Mutating a minibinder against ent-copalyl diphosphate synthase

The target is ent-copalyl diphosphate synthase from flowering plants (Mesangiospermae), and the sequence here may be just one domain of it.

Target sequence: MVGDVRAMLRRMGDGEISISAYDTAWVALVKNTDGSGGPRFPSSLQWIVDNQLPDGSWGDAVTFSAHDRMINTLACVIALKSWTIYPDSCSRGLAFIRENMWRLREEEAELMPIGFEVAFPSLLDIAKALELEIPYGDPSLQEIDAKRNLKLKRIPRDVMHEVPTTLLHSLEGMPGLEWDRLLRLQCSDGSFLFSPSAFAAMQTGDDNCWVQPICGLGSDN

Starting minibinder: SMTLDELIETIIEIVEEYGDEYDSEELAWIVDLEVGIEVLERFFPKEQIKPILYKIINFIKRKKREQ

Backbone model:
Amino acid sequence: MVGDVRAMLRRMGDGEISISAYDTAWVALVKNTDGSGGPRFPSSLQWIVDNQLPDGSWGDAVTFSAHDRMINTLACVIALKSWTIYPDSCSRGLAFIRENMWRLREEEAELMPIGFEVAFPSLLDIAKALELEIPYGDPSLQEIDAKRNLKLKRIPRDVMHEVPTTLLHSLEGMPGLEWDRLLRLQCSDGSFLFSPSAFAAMQTGDDNCWVQPICGLGSDN
Amino acid sequence: SMTLDELIETIIEIVEEYGDEYDSEELAWIVDLEVGIEVLERFFPKEQIKPILYKIINFIKRKKREQ
């Protein structure tokens, strides 16, 4: 077993780094704190429009996963709708979501992006508030929401507020966060483990503007 | 200091102990908490730790089904 795992890790190489449409969409939601009300990172909105796939979705163009395409597409559609821009791109993304939601029931759990079950229902709540036309009653979505609620009860919230953990990478679906404590959890090199989407979620729900994005993916200013 | 083989053995043990109750994402949380981020970042880039643990855990589960 150990040798097989080591061989699998060797085949992965140095890892592949690509711009995440999901993270970019979250960054695109960040508003200016100077009272202008415009997007703080407008290049993220331009990237979203420039990287829509031919079928109207966003996500991994090489390897198809229904869960990947669904969460990336929903996040991008939310970003475009929130700023009331590019309605044709938004409509194409919504069409993809409606036409392909059935695939979520048939895809193997191993293909599901990590964090999907916690993050995706939070995006659906935002989409519903924006009145996006999505089949919210689909049985697949009810199963995902039930799994989310179970996982939220299992998250070790006391520990995640005391020491740096990989849970800091995916905060944008978690209610009841103590941001003053989380912002003290610097790594030894002064960096934070927050993903671009976790940083964006903190800034969209808070007037605190002392924190800057640190991740290079999707926030290149 | 922990070696990569010792890390892999630790992950295998966690999957054997908790794999019937917890899914692969939850098992990745357990590995993270038991090993610690400072140890894990010696082997993997910080932003890749969570996805890599998830892939390792899924690989172990699949291999155990195949025997």

Every structure and every effect on binding described here is a computer prediction, not a measurement.

The first variant combines Ile37→Phe and Lys50→Ala, and it comes out ahead of the starting design in the prediction. Ile37, in the binder's third helix, lies against the target's Pro164 and Leu193. The larger phenylalanine keeps those contacts and also reaches Thr165 and Thr166. In the fourth helix, shortening Lys50 to alanine gives up the target's Ile114 but holds on to Thr166, while the binder's Tyr54 loses a hydrogen bond to the backbone of the target's Ala109. A ring that covers more of this uncharged surface is a plausible source of the gain, though the mutations are not tested apart. Both are carried into the reference, the best design so far, on which each new variant is built and against which it is judged.

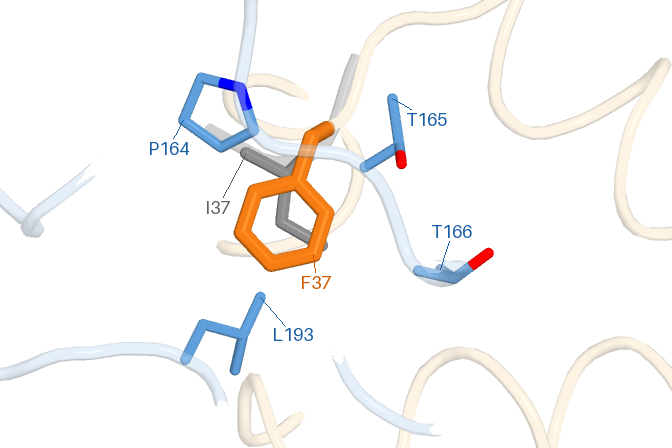
Ile37→Phe beside the target's Pro164, Thr165, Thr166 and Leu193, with the old side chain in gray, the new one in orange and target residues in blue. Here and below, any dashes link polar atoms that lie close in one sampled model; the discussion ignores those that don't recur across predictions.

Arg62→Met leaves the prediction about where it was. The arginine, in the fourth helix, forms a salt bridge with the target's Glu110, whereas methionine finds no lasting contact. Next door, the binder's Lys63 settles against the target's Asp4. The lost bridge appears to be worth little, as is often true of charge pairs that compete with water. The reference keeps its arginine.

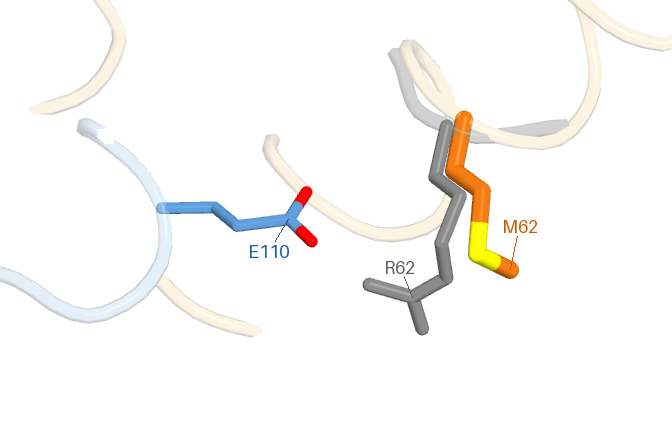
Arg62→Met with the target's Glu110.

With Ile12→Trp and Lys63→Tyr together, the variant comes out level with the reference. Tryptophan in the first helix still touches the target's Met1 but loses Val2. Tyrosine in the fourth helix stays on Met1, adds a hydrogen bond to its backbone and reaches Asp4. The binder's Tyr54 regains its bond to the target's Ala109, but the binder's Ile8 and Ile60 slip off Arg6 and Val5, respectively. The bulky rings seem to trade some contacts for others, and neither is kept.

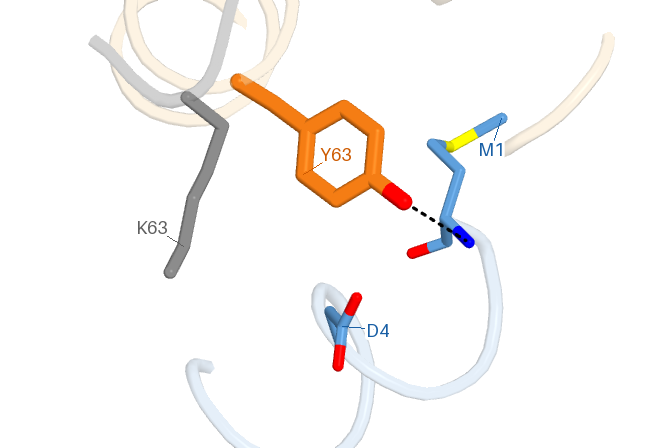
Lys63→Tyr with the target's Met1 and Asp4.

Lys46→Arg makes no real difference to the prediction. In the reference, this fourth-helix lysine rests on the target's Cys187 and Leu193, forms a salt bridge with Asp189 and hydrogen bonds to Ser191. Arginine preserves the polar interactions and drops the packing. One long, positive side chain apparently serves about as well as the other, so the reference is unchanged.

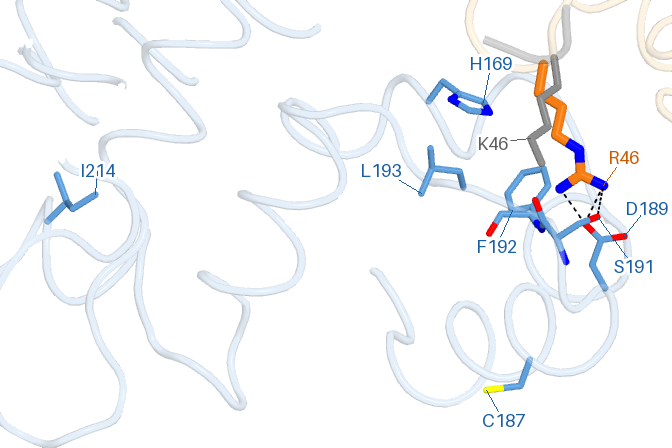
Lys46→Arg among target residues including Cys187, Asp189, Ser191 and Leu193.

The pair Asp23→Asn and Glu47→Asp falls behind in the prediction. Asp23, in the loop before the binder's second helix, forms a salt bridge with the target's Lys151 while sitting close to the like-charged Glu117. Neutral asparagine removes that repulsion, but it also loses the bridge and hardly meets either residue. In the fourth helix, shortening Glu47 all but ends its contact with the target's His169. Packing against Lys151 also passes from the binder's Glu26 to its Glu25. The attraction at position 23 may matter more than the repulsion, but either mutation could be responsible, and both are discarded.

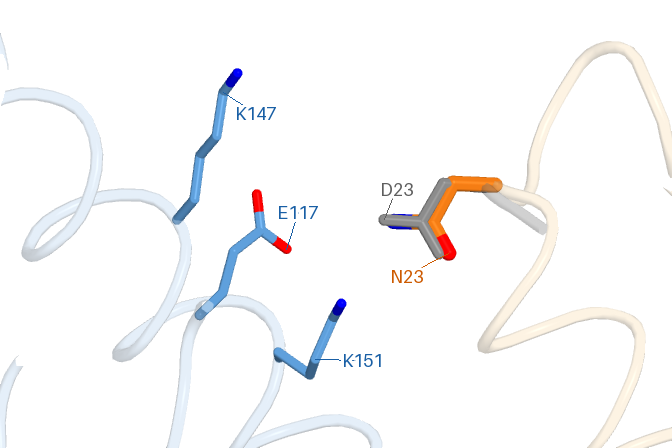
Asp23→Asn with the target's Glu117, Lys147 and Lys151.

Gln67→Leu scarcely moves the prediction. This is the binder's C-terminal residue, just past the fourth helix, where glutamine only grazes the target's Met1. Leucine makes no stable contact at all. A hydrophobic side chain probably has little to offer when nothing holds it against the target, and the glutamine stays.

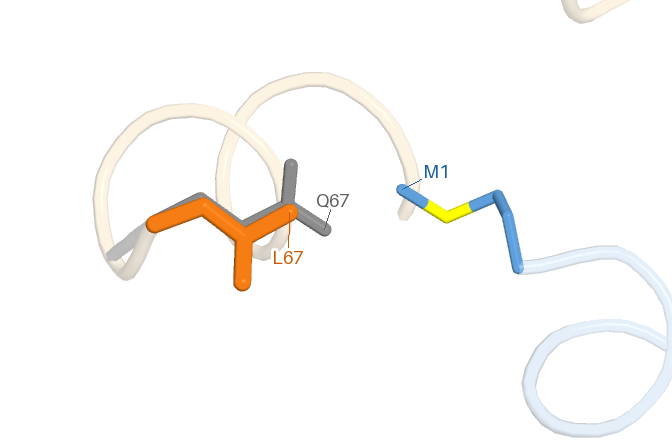
Gln67→Leu near the target's Met1.

Tyr54→Gln comes out neither ahead nor behind. The fourth-helix tyrosine lies on the target's Ile114 and hydrogen bonds to the backbone of Met112, and glutamine retains only the Ile114 contact. Elsewhere, the binder's Glu41 gains a hydrogen bond to the target's Ser188, and the binder's Pro51 moves onto Ile114 as its Glu25 moves off. The aromatic ring looks dispensable, with these small shifts perhaps making up for the lost bond. The mutation is not adopted.

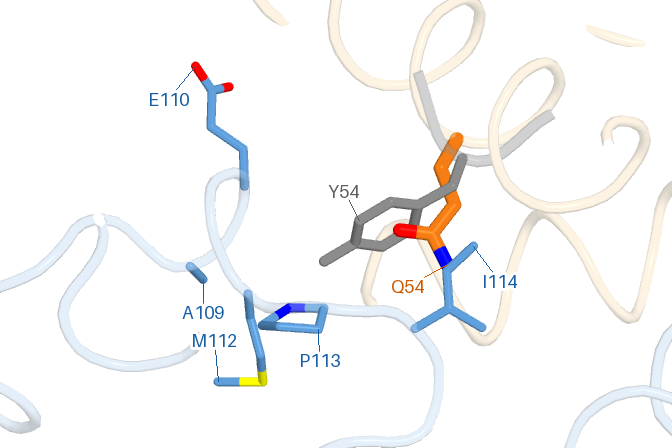
Tyr54→Gln beside the target's Glu110, Met112 and Ile114.

Asp32→Glu comes out behind in the prediction. Asp32, in the second helix, sits against the target's Thr165 and Thr166 and hydrogen bonds to both the backbone and the side chain of Thr166. Glutamate makes all the same contacts, and the only visible loss is that the binder's Phe37 no longer touches Thr165. The contacts do not fully explain the result. One reading is that the short aspartate already fits the gap, so an extra methylene adds flexibility and crowds its neighbors. Asp32 remains.

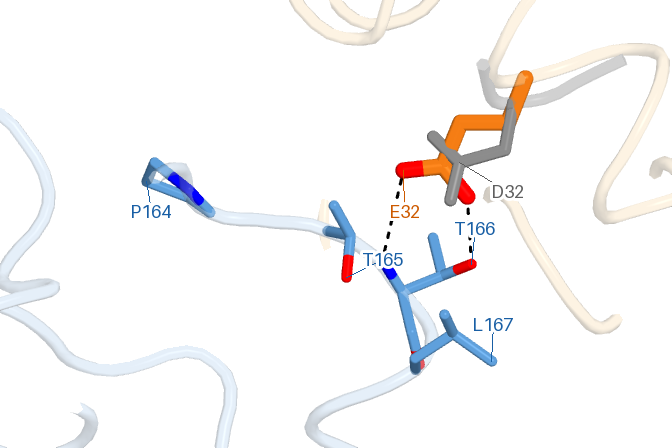
Asp32→Glu with the target's Pro164, Thr165, Thr166 and Leu167.

For Glu21→Asp with Arg62→Ile, the prediction is a draw. At the end of the first helix, position 21 loses the hydrogen bond from its backbone to the target's Arg154. Isoleucine at 62 replaces the salt bridge to the target's Glu110 with simple packing. Meanwhile the binder's Asn58 gains a hydrogen bond to the Glu110 backbone, its Tyr54 packs against Met112, and its Glu25 moves away from Glu117 and leans on Lys151. As with methionine, position 62 seems able to do without its charge. Neither mutation goes forward.

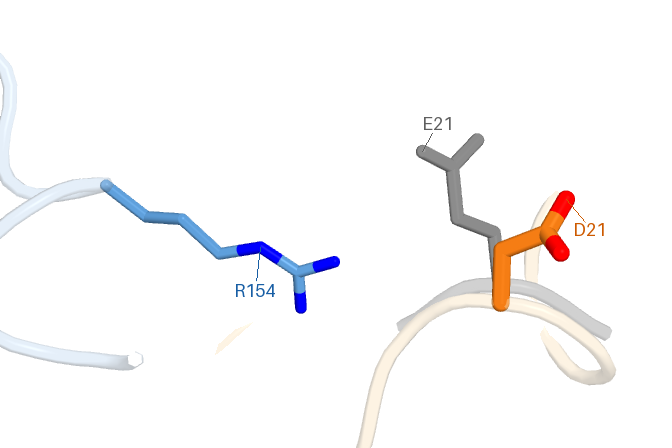
Glu21→Asp with the target's Arg154.

Lys46→Gln comes out ahead in the prediction. Glutamine gives up the lysine's salt bridge to the target's Asp189, its hydrogen bond to Ser191 and its contact with Cys187. Instead, it rests against His169 and Leu193 and hydrogen bonds to the Leu193 backbone. Since arginine kept the bridge and gained nothing, the site may prefer a shorter, neutral side chain, which can pair with the backbone without the cost of pulling a charge out of water. Gln46 joins the reference.

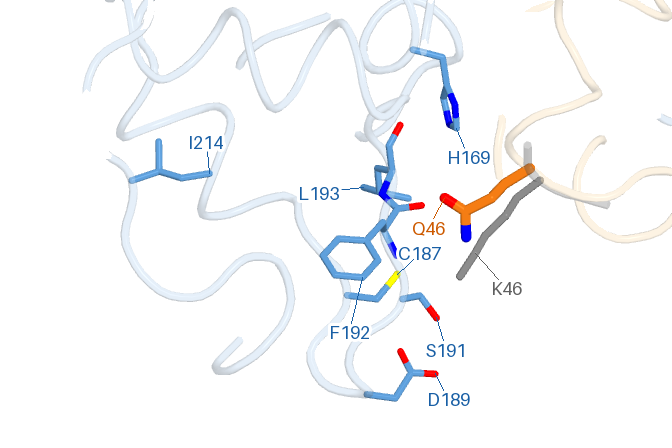
Lys46→Gln among target residues including His169, Asp189, Ser191 and Leu193.

Glu25→Asp combined with Ile60→Asp lands far behind in the prediction. At the start of the second helix, aspartate keeps Glu25's salt bridge with the target's Lys151 and its hydrogen bond to the Gly115 backbone. It remains near Glu117 but no longer reaches Ile114. In the fourth helix, Asp60 abandons the isoleucine's contact with the target's Val5 and only brushes Met1. The binder also loses the links from its Ile56 to Met8, Arg62 to Glu110 and Glu21 to Arg154, although its Phe44 picks up Leu9. Placing a charge against the target's hydrophobic N-terminal helix is a likely cause, but the shortening at 25 may contribute. Both mutations are dropped.

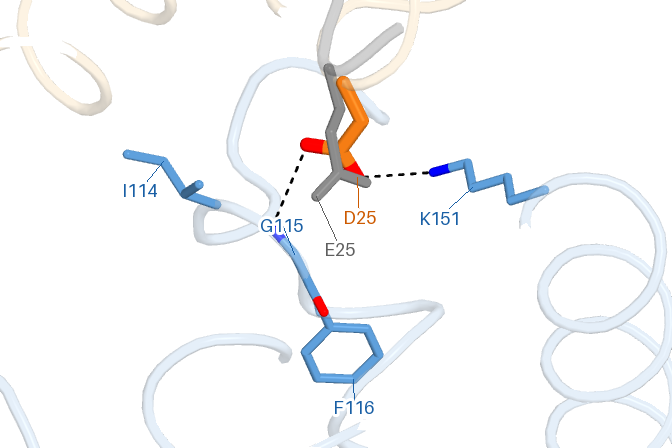
Glu25→Asp with the target's Ile114, Gly115, Phe116 and Lys151.

Ile56→Met ends up about even with the reference. Either side chain reaches from the fourth helix to the target's Val5, Met8 and Leu9, and the only other change is that the binder's Glu21 loses its backbone bond to the target's Arg154. The patch seems content with a branched or a flexible hydrophobic residue of this size. Isoleucine stays.

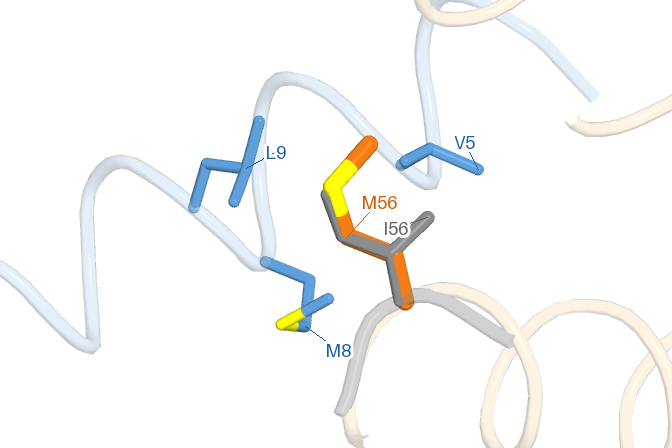
Ile56→Met against the target's Val5, Met8 and Leu9.

Leu4→Glu also leaves the prediction essentially unchanged. The leucine, early in the first helix, has only slight contact with the target's Arg6 and Leu9. Glutamate forms a new salt bridge with the target's Arg10, while the bond from the binder's Glu21 to Arg154 again disappears. A charge pair at the rim of the interface probably adds little, and the mutation is left out.

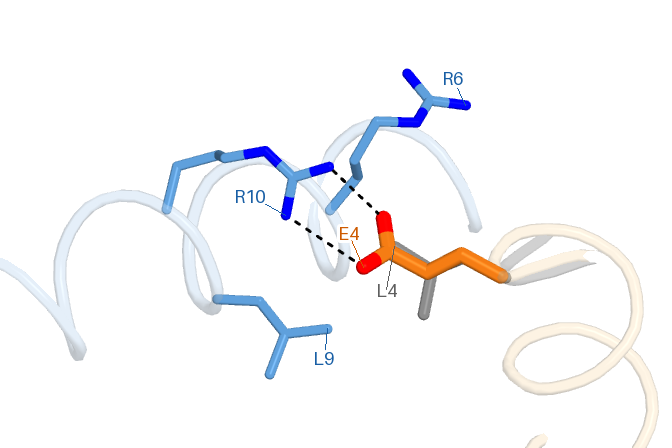
Leu4→Glu with the target's Arg6, Leu9 and Arg10.

Asp23→Tyr together with Trp29→Met comes out far behind, and the prediction no longer places the binder on the target with confidence. That leaves no new contacts to read. In the reference, Trp29 in the second helix spreads across the target's Ile155 and Leu167 and the long side chains of Lys151 and Arg154, while Asp23 pairs with Lys151. A slender methionine is unlikely to cover the same surface, and tyrosine cannot make the salt bridge. The blame cannot be divided between them, and the reference keeps both original residues.

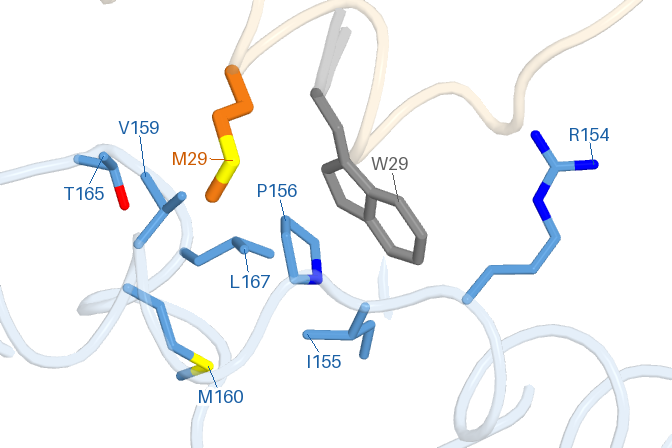
Trp29→Met among target residues including Arg154, Ile155, Pro156 and Leu167.

Tyr54→Lys moves ahead in the prediction. Lysine keeps both the contact with the target's Ile114 and the hydrogen bond to the Met112 backbone, and it also lies against Glu110. The binder's Glu9 gains a contact with the target's Val2 and its Ala50 with Ile114, while its Arg65 loses a salt bridge to Glu110 and its Glu21 loses the bond to Arg154. Glutamine here dropped the Met112 bond and brought no gain. Lysine may succeed because it is long enough to keep that bond and brings a positive charge toward an acidic residue, although no salt bridge is seen. Lys54 becomes part of the reference.

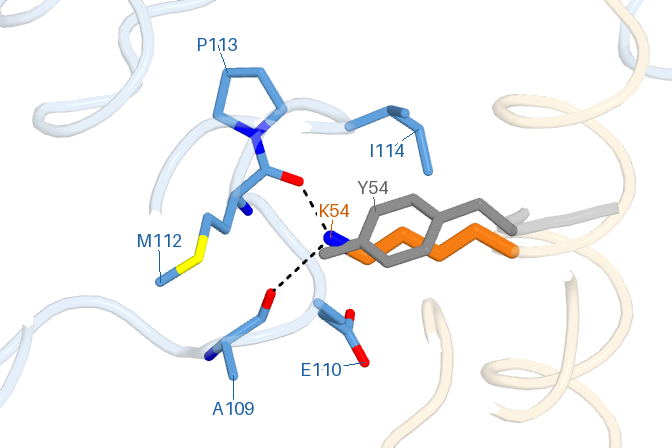
Tyr54→Lys beside the target's Glu110, Met112 and Ile114.

A variant with Ile8→Pro and Glu25→Met trails far behind, with no reliable bound arrangement predicted. Ile8 ordinarily sits on the target's Val2, Val5 and Arg6, and proline, which lacks a backbone NH, could disrupt the binder's first helix as well as that packing. Methionine at 25 would remove the repulsion from the target's Glu117, but also the carboxylate that pairs with Lys151 and the Gly115 backbone. Either change could be damaging, and neither is retained.

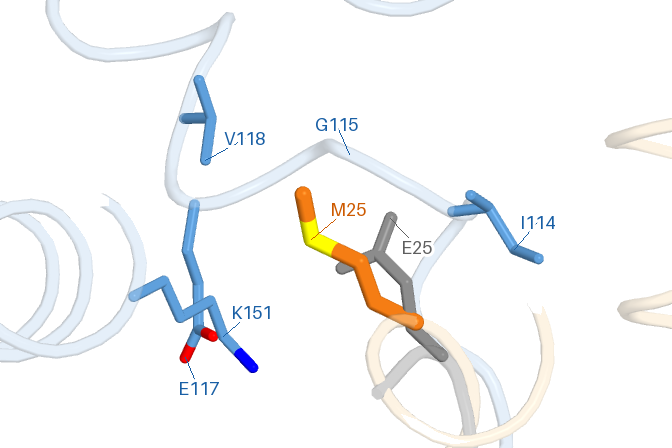
Glu25→Met with the target's Ile114, Gly115, Glu117 and Lys151.

Glu21→Tyr with Lys55→Arg comes out on a par with the reference. Position 21 now barely reaches the target's Arg154, and tyrosine gets no closer. In the fourth helix, arginine settles on the target's Met12, where lysine only skims Met8 and Met12. Both positions appear too peripheral for these changes to count, so the reference stands.

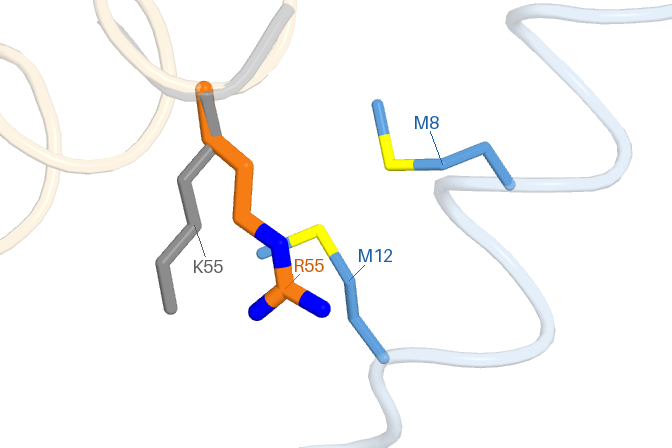
Lys55→Arg with the target's Met8 and Met12.

The best design overall carries Ile37→Phe, Lys46→Gln, Lys50→Ala and Tyr54→Lys. It comes out far ahead of the starting design in the prediction, and its interface is modelled with confidence.

Final sequence: SMTLDELIETIIEIVEEYGDEYDSEELAWIVDLEVGFEVLERFFPQEQIAPILKKIINFIKRKKREQ

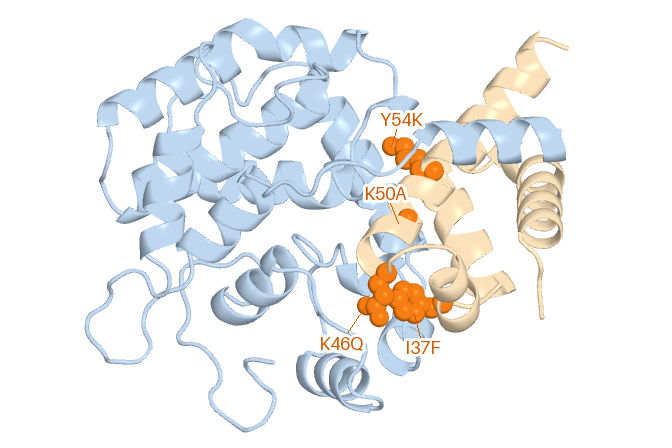
The whole final complex, with the target in pale blue, the binder in pale orange and the side chains that differ from the start as orange spheres.

For this target, the predictions favor a binder that presents hydrophobic side chains to the N-terminal helix. Binder positions 8, 12, 56, 59 and 60 cover the target's Met1, Val2, Val5, Met8 and Leu9, and methionine serves as well as isoleucine at 56. The binder's Trp29 and Leu33 cover the region around the target's Ile155, Pro156, Val159 and Leu167. Acidic residues at binder positions 23, 25 and 26 meet the target's Lys147, Lys151 and Arg154. The evidence for keeping residues 8, 23, 25, 29 and 60 comes from paired mutations, so their individual weight is uncertain.

Around the target's Thr166, the predictions favor a short aspartate at binder position 32 and, as a pair, phenylalanine at 37 with alanine at 50. Position 46 does best with neutral glutamine, which bonds to the backbone of the target's Ser191–Leu193 loop (at Ser191 in the final model). Position 54 does best with lysine, which lies along the target's Glu110 and Ile114 and bonds to the Met112 backbone.

The changes to avoid are lengthening Asp32 and, with less certainty, putting proline in the first helix, charging position 60, shrinking Trp29 or disturbing the acids at 23 and 25. The substitutions tried at binder positions 4, 21, 55, 62 and 67 make little predicted difference, even when they create or remove a salt bridge.